# Side-chain swaps in an antibody Fv against a Uma2 family endonuclease

The target is a Uma2 family endonuclease from Clostridium perfringens, possibly a single domain of it.

Target sequence: MGVPDAKIYTLDEYNKLRESSKDLYEFIDGEIIKLWSPSTMHQTVALNLGMELKKYFSKSKCKVMLAPYDVFLSKDDIKTDVVIPDISVMCDKSGFDDKRYKGVPTLIGV

Starting Fv, numbered sequentially along each chain: VH: EVQLVQSGAEVKKPGESLKISCKGSGYEFYIHFIGWVRQMPGKGLEWMGVINPYSSGTRYSPSFQGQVTISADKSISTAYLQWSSLKASDTAMYYCARIQRVRSGSSYYYEMDVWGKGTTVTVSS VL: QSVLTQPPSASGTPGQRVTISCSGSSSNSDGYTVYWYQQLPGTAPKLFIYRNNNRASGVPDRFSGSKSGTSASLAISGLRSEDEADYYCAATHNSDTVTVFGTGTKVTVL

A model of the two together, with the target as the first chain:
């Protein structure tokens, strides 16, 4: 209601921002959204949950990742959202490259 | 360092036009909004409106709709507040402030985090 | 359409605790988030408390914010002469940029 017209950025504009900034940003539906720094409690909860998920998936081929770790949801070649989940689980390892995941994780937590 | 640098003090007469500026530096100007706030002498803070510098889209408080124009030139990282015909009652301090969209957990917020130092506008005969 | 009401003044001696209330029926309801600004004489407002109870960078830990039901408060424990200023609460709905400012409280250190 009291929000100006939505900004629609391109993925290229988002990538340039990520290269030039030390802050973390997500890219969702053409909007760029800054991530807030986690609190001590948030860090503790995320680590504990990550440990439990790691134990649960320890005998599987799934990988548990903690933030920051970019996930390119890759809905098509021209348009993708980029999220940075607090925790993610990937059981399809074909999405991994050196620095990111391309695809839909099995599980995410924010 | 994120800064909003506002134009200098203005002394004007009723009926004159005026355009004051707010230049952002130290951040990507186009990814954040700019809000304007009025403070009349000895009074509190009043929200006037906001601009998306990327699209030039604006929103105004009902009290200020039609009374001022908010605009931006993103090529020089600058937002503007403008009157076509000043009144004595426009005498006030005018602040710009950066508004950023942030996520914390599963919730989203618009936060007014950095303020300019203000521009004093005096309108008198 | 709501108005955020603050006491016009509050005072204390050095070391005392001062509390400033901020109340308004619709501004403190669900979906609204409270911010606090300090305005030293002749200067611009400065963000002190964001998202109800988080201290901004560089703000002493003697400042704290809280929100309960339809009211919010700012507390200054261990009052110091440098705390003499005007304090404004502000409320925004989580989904828009419109800000409702409180009426302001002048804090005097005796």
């Amino acid at each position: 209601m009291g929000v100006p017209d939505a900004k629609i950025y391109t993925l290229d504009e988002y990538n340039k921002l990520r290269e030039s900034s030390k802050d973390l940003y997500e890219f969702i539906d053409g909007e760029i959204i800054k991530l807030w720094s986690p609190s001590t409690m948030h860090q503790t909860v995320a680590l504990n949950l990550g440990m439990e998920l790691k134990k649960y998936f320890s005998k599987s081929k799934c990988k548990v990742m903690l933030a920051p770790y970019d996930v390119f949801l890759s809905k098509d070649d021209i348009k993708t959202d980029v999220v940075i989940p607090d925790i993610s689980v990937m059981c399809d390892k074909s999405g991994f490259d050196d620095k990111r995941y391309k695809g839909v994780p099995t599980l995410i937590g924010v | 360092e994120v800064q909003l640098v506002q134009s200098g003090a203005e002394v004007k007469k009723p009926g004159e036009s005026l355009k004051i500026s707010c230049k952002g530096s130290g951040y990507e100007f186009y990814i954040h909004f700019i809000g304007w706030v009025r403070q009349m002498p000895g009074k509190g803070l009043e929200w006037m409106g906001v601009i998306n510098p990327y699209s030039s889209g604006t929103r105004y408080s009902p009290s200020f709709q039609g009374q001022v124009t908010i605009s931006a030139d993103k090529s020089i990282s600058t937002a503007y507040l403008q009157w076509s015909s000043l009144k004595a009652s426009d005498t006030a301090m005018y602040y710009c402030a950066r508004i950023q969209r942030v996520r914390s957990g599963s919730s989203y917020y618009y936060e007014m985090d950095v303020w300019g130092k203000g521009t004093t506008v005096t309108v008198s005969s | 359409q709501s108005v955020l009401t603050q006491p016009p003044s509050a005072s204390g001696t050095p070391g005392q605790r001062v509390t400033i209330s901020c109340s308004g029926s619709s501004s403190n309801s669900d979906g609204y988030t409270v911010y606090w600004y300090q305005q030293l004489p002749g200067t611009a407002p400065k963000l002190f408390i964001y998202r109800n109870n988080n201290r901004a960078s560089g703000v002493p830990d003697r400042f704290s914010g809280s929100k309960s039901g339809t009211s919010a408060s700012l507390a200054i424990s261990g009052l110091r002469s440098e705390d003499e200023a005007d304090y404004y609460c502000a409320a925004t709905h989580n989904s828009d940029t419109v800000t409702v400012f409180g009426t302001g409280t002048k804090v005097t250190v005796l």

Every structure and outcome here came from computer prediction, and binding was never measured.

## Light Thr97Ala

Light Thr97, in CDR-L3, hydrogen-bonded to the backbone of target Gly2 through both its main chain and its side chain. With alanine there, the variant came out behind the parent sequence in the prediction. It could not be placed reliably on the target, but losing the hydroxyl may have loosened the hold on the target's N-terminal loop.

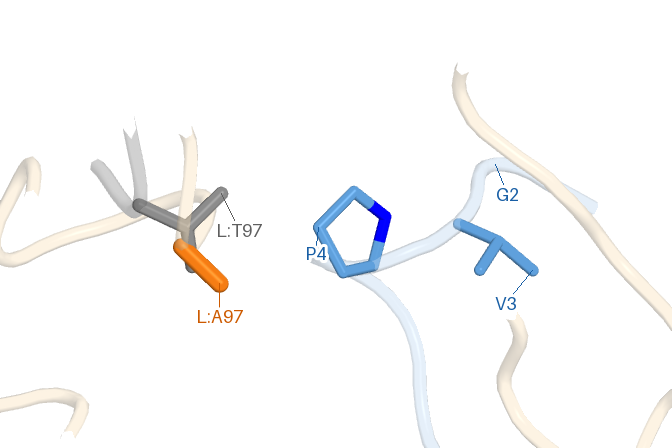
Light Thr97Ala beside target Gly2, Val3 and Pro4, with the old side chain gray, the new one orange and target residues blue. In every panel, a dashed line is a polar contact in that particular model; the text follows the consensus of the predictions, so the two can differ.

## Heavy Tyr108Leu

In CDR-H3, heavy Tyr108 rested against Ile33 on a target strand. Leucine also fell behind. The model settled on no trustworthy arrangement, though a broad aromatic ring plausibly covers this hydrophobic spot better than a shorter, branched chain.

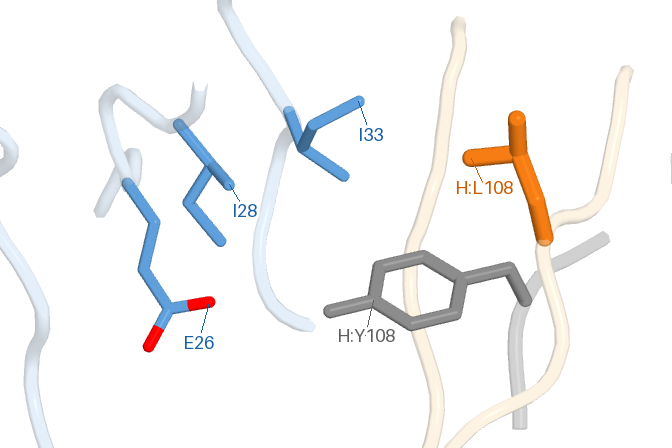
Heavy Tyr108Leu with target Glu26, Ile28 and Ile33.

## Heavy Tyr54Phe

Heavy Tyr54, in CDR-H2, lay against target Lys7 and Tyr9. Removing its hydroxyl put the variant behind. The new binding geometry was uncertain, and the old contacts do not explain why that group mattered.

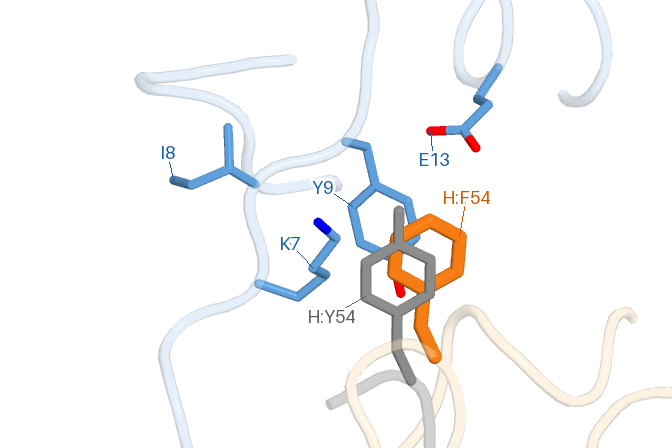
Heavy Tyr54Phe with target Lys7, Ile8, Tyr9 and Glu13.

## Heavy Val50Phe, heavy Gln100Ala and light Ser95Asn

Heavy Val50 touched target Pro4, while heavy Gln100 and light Ser95 only grazed target Lys34 and Val3, respectively. Together, the swaps came out behind, with no dependable model of the complex. Phenylalanine may have crowded the proline, but the three effects could not be separated.

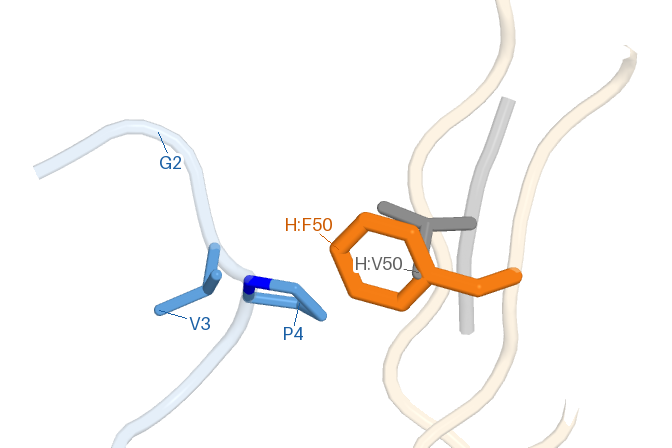
Heavy Val50Phe with target Gly2, Val3 and Pro4.

## Heavy Tyr30Phe

Heavy Tyr30, in CDR-H1, leaned on target Tyr9 and hydrogen-bonded to it through its own backbone. Phenylalanine finished about level with the parent sequence and was not kept. Both contacts survived, suggesting that the hydroxyl contributed little.

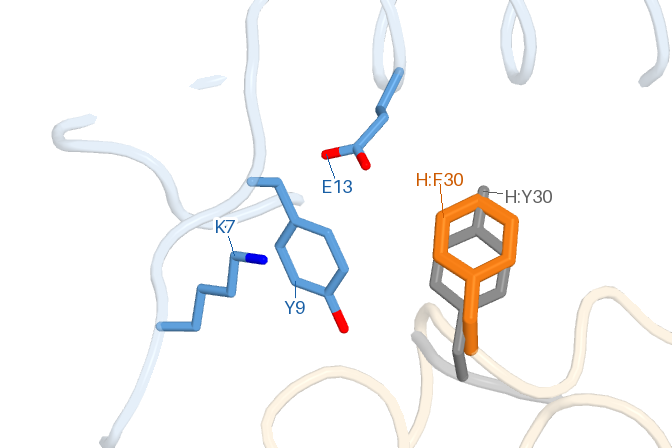
Heavy Tyr30Phe with target Lys7, Tyr9 and Glu13.

## Heavy Tyr30Leu, Ile31Trp and Phe33Asn

This variant changed three CDR-H1 residues. Heavy Tyr30 met target Tyr9, heavy Ile31 sat among target Tyr9, Leu17 and Ile32, and heavy Phe33 covered target Val3 and Pro4. The prediction placed it far behind and offered no reliable structure. Replacing two rings while enlarging the residue between them probably spoiled the hydrophobic fit, though no single swap could be blamed.

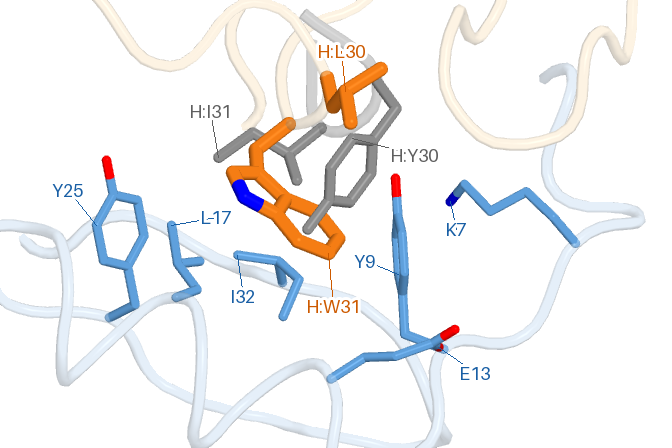
Heavy Ile31Trp and Tyr30Leu with target Tyr9, Glu13, Leu17, Tyr25 and Ile32.

## Heavy Asn52Arg

Heavy Asn52, in CDR-H2, touched target Pro4 and hydrogen-bonded to the backbone of target Asp5. Arginine came out ahead, and this variant became the parent sequence.

The longer side chain lay along target Ile8 and Tyr9, hydrogen-bonded to Tyr9 and the Pro4 backbone, and formed a salt bridge with target Glu31. Nearby, heavy Ser55 and Gly57 gained hydrogen bonds to target Asp5, and light Thr97 met target Val3. Heavy Tyr30 and Ile31 stopped leaning on target Tyr9, and heavy Tyr54 left target Lys7. Arginine's reach and branched, charged tip likely helped by engaging the target's loop and an acidic strand residue at once.

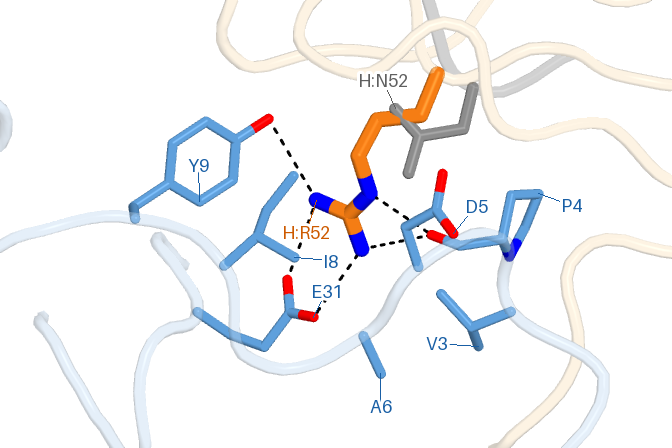
Heavy Asn52Arg with target Pro4, Asp5, Ile8, Tyr9 and Glu31.

## Heavy Arg101Asn

Heavy Arg101, in CDR-H3, had originally paired with target Glu31. By this stage it only touched target Ile33 and made a backbone-to-backbone hydrogen bond with target Lys34. Asparagine moved the design ahead and was carried forward. The contacts stayed the same, so they do not account for the gain.

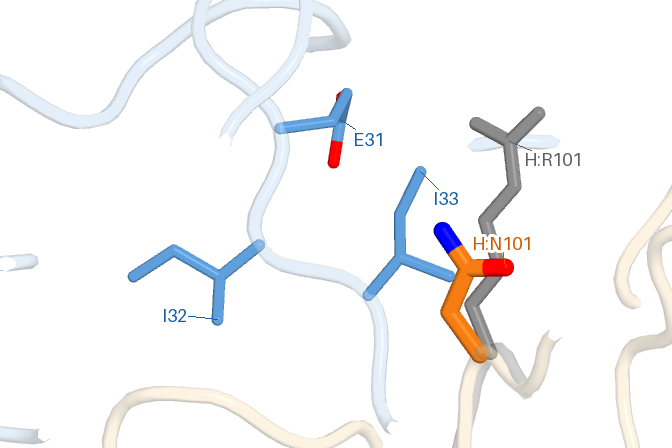
Heavy Arg101Asn with target Glu31, Ile32 and Ile33.

## Heavy Glu28Met, Tyr30Lys and Asn101Tyr

Heavy Glu28 touched target Leu17 and hydrogen-bonded to target Ser21 and Tyr25. Heavy Tyr30 held its backbone bond to target Tyr9, and heavy Asn101 met target Ile33 and Lys34. The combination came out roughly even, so the parent sequence stayed.

Heavy Met28 kept only the leucine contact, heavy Lys30 traded its backbone bond for a salt bridge with target Glu13, and heavy Tyr101 behaved like asparagine. Heavy Ile31 picked up target Tyr9, but heavy Tyr54 lost a hydrogen bond to target Glu13, and heavy Arg98 came near the like-charged target Lys34. Gains and losses may have cancelled.

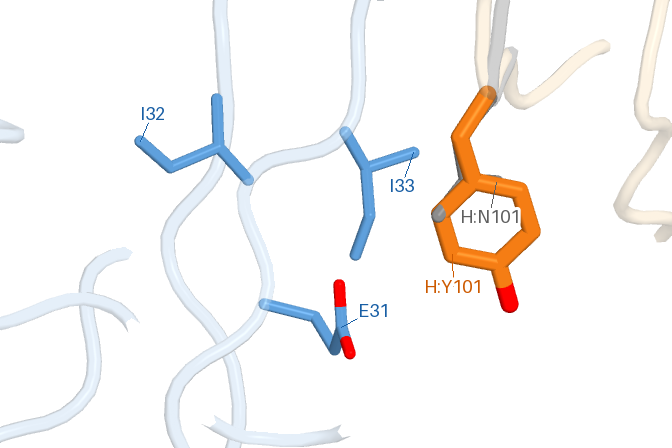
Heavy Asn101Tyr with target Glu31, Ile32 and Ile33.

## Heavy Tyr30Trp, His32Ser and Tyr108Phe

Heavy Tyr30 still offered only its backbone bond to target Tyr9, heavy His32 brushed target Tyr9 and Tyr25, and heavy Tyr108 rested on target Ile33. This variant pulled ahead in the prediction and became the parent sequence.

Heavy Trp30 kept the bond and spread across target Tyr9, Ile32 and the helix residues Glu13 and Leu17. Heavy Ser32 remained marginal, while heavy Phe108 reached target Ile28 as well as Ile33. Wider hydrophobic coverage is a likely explanation, but none of these swaps was tested alone.

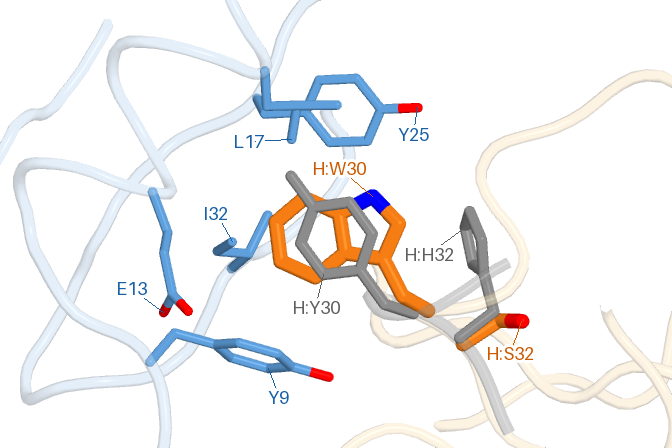
Heavy Tyr30Trp and His32Ser with target Tyr9, Glu13, Leu17, Tyr25 and Ile32.

## Heavy Tyr54Phe, Gln100Asp and Arg103Ser

Heavy Tyr54 now lay against target Ile8, Tyr9 and Glu13, hydrogen-bonding to the glutamate. Heavy Gln100 skimmed target Lys34. Heavy Arg103, in CDR-H3, rested on target Glu26 and Leu35, formed a salt bridge with Glu26, and bonded to the backbones of target Lys34, Trp36 and Ile84. The three swaps left the variant behind.

Heavy Phe54 lost the hydrogen bond, heavy Asp100 stayed peripheral, and heavy Ser103 retained only the backbone bond to target Lys34. Heavy Ile31 also slipped off target Ile32. The lost polar contacts probably mattered, though their shares were unclear.

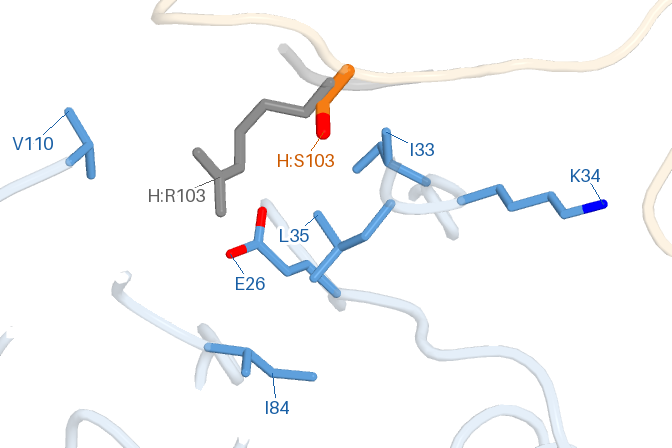
Heavy Arg103Ser with target Glu26, Lys34, Leu35 and Ile84.

## Heavy Asn101Arg

Heavy Asn101 touched target Ile33 and bonded to the backbone of target Lys34. Restoring arginine made no real difference to the prediction, and asparagine stayed. Contacts were again unchanged, so asparagine's earlier advantage may have been small or dependent on the surrounding sequence.

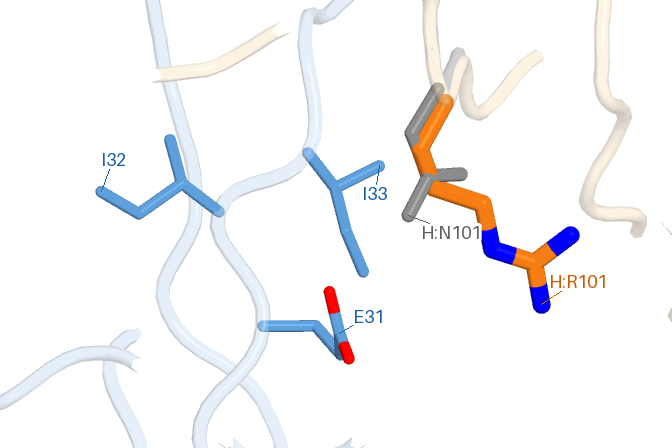
Heavy Asn101Arg with target Glu31, Ile32 and Ile33.

## Heavy Arg103Asn

Heavy Arg103, with its salt bridge to target Glu26 and its bonds to the target backbone, was now swapped alone. Asparagine came out behind. It kept the contacts with target Lys34, Leu35 and Trp36, but made only a hydrogen bond to Glu26 and no longer reached Ile84. This suggested that arginine's charge and length both counted.

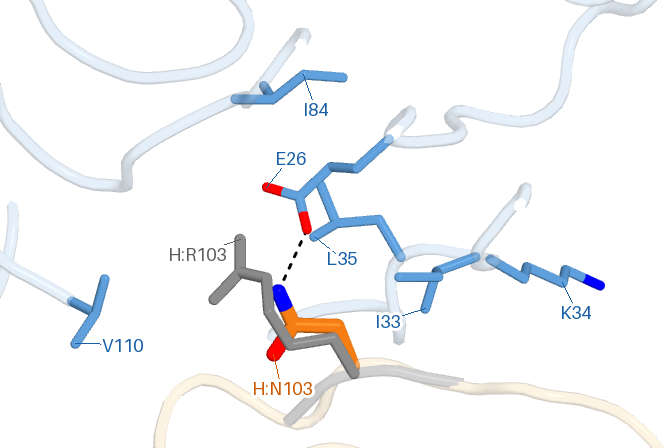
Heavy Arg103Asn with target Glu26, Lys34, Leu35 and Ile84.

## Light Thr97Tyr

Light Thr97 hydrogen-bonded to the backbone of target Gly2 and nestled against target Val3 and Pro4. The tyrosine variant trailed the parent sequence. Only the proline contact remained, while heavy Val50 and Arg52 lost their contacts with target Pro4 and heavy Ser55 stopped resting on target Asp5. The ring probably displaced the loop. Since alanine had also fallen behind, the site seemed to suit a small side chain with a hydroxyl.

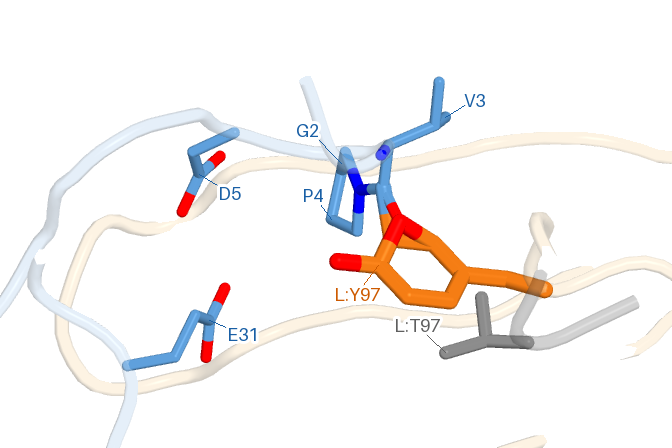
Light Thr97Tyr with target Gly2, Val3, Pro4 and Asp5.

## Heavy Arg52Lys

Heavy Arg52 linked target Pro4, Ile8, Tyr9 and Glu31. Lysine kept the positive charge and came out behind. It formed salt bridges with target Asp5 and Glu31 and still touched Tyr9, but lost the Ile8 contact and the hydrogen bonds to Pro4 and Tyr9. Heavy Tyr54 and Ser55 gained contact with target Lys7, while heavy Gly57 released target Asp5. Charge alone apparently could not replace the hydrogen bonding of arginine's guanidinium group.

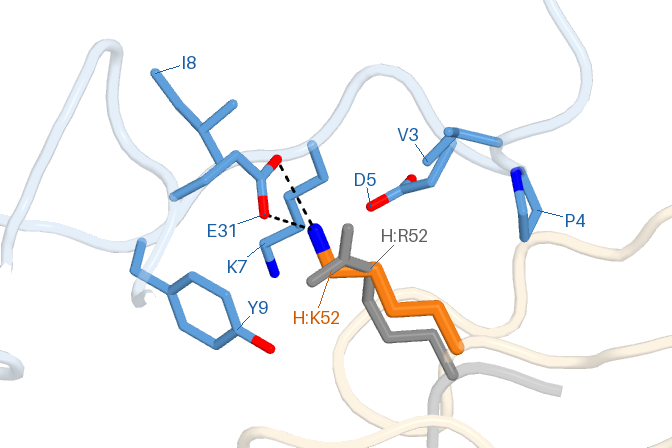
Heavy Arg52Lys with target Pro4, Asp5, Ile8, Tyr9 and Glu31.

## The final design

The best design carried heavy Tyr30Trp, His32Ser, Asn52Arg, Arg101Asn and Tyr108Phe, with the light chain unchanged. It came out far ahead of the start in the prediction, although its modelled interface was only moderately confident.

Final sequence: VH: EVQLVQSGAEVKKPGESLKISCKGSGYEFWISFIGWVRQMPGKGLEWMGVIRPYSSGTRYSPSFQGQVTISADKSISTAYLQWSSLKASDTAMYYCARIQNVRSGSSFYYEMDVWGKGTTVTVSS VL: QSVLTQPPSASGTPGQRVTISCSGSSSNSDGYTVYWYQQLPGTAPKLFIYRNNNRASGVPDRFSGSKSGTSASLAISGLRSEDEADYYCAATHNSDTVTVFGTGTKVTVL

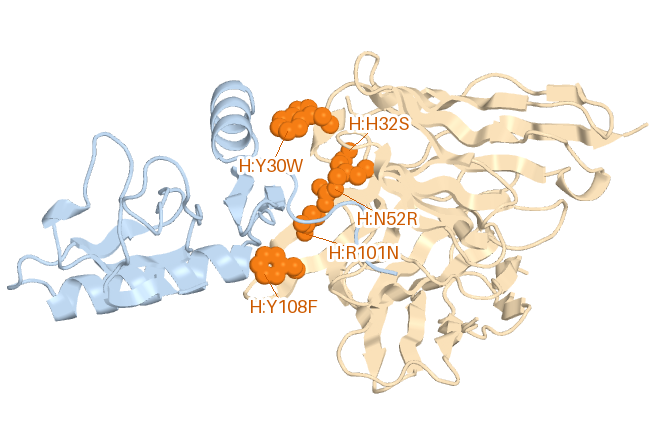
The final complex, with the target pale blue, the binder pale orange and side chains that differ from the start as orange spheres.

## What this target wants from a binder

The predictions favored arginines at heavy 52 and 103, each pairing with a target glutamate (Glu31 and Glu26, respectively) while also bonding to the target backbone. They favored aromatic rings over the hydrophobic patches: tryptophan at heavy 30 beside target Tyr9, Leu17 and Ile32, and phenylalanine at heavy 108 on target Ile28 and Ile33, although these arrived together. Tyrosine was preferred at heavy 54, where its hydroxyl came to meet target Glu13.

The target's N-terminal loop was best served by threonine at light 97, with heavy Phe33 and Val50 retained against target Pro4. Heavy 101, which bonded through its backbone, appeared tolerant of different side chains.

The predictions argued against shortening either key arginine, relying on charge alone at heavy 52, removing the hydroxyl at heavy 54 or the ring at heavy 108, shrinking or enlarging light 97, and wholesale replacement of the hydrophobic CDR-H1 residues.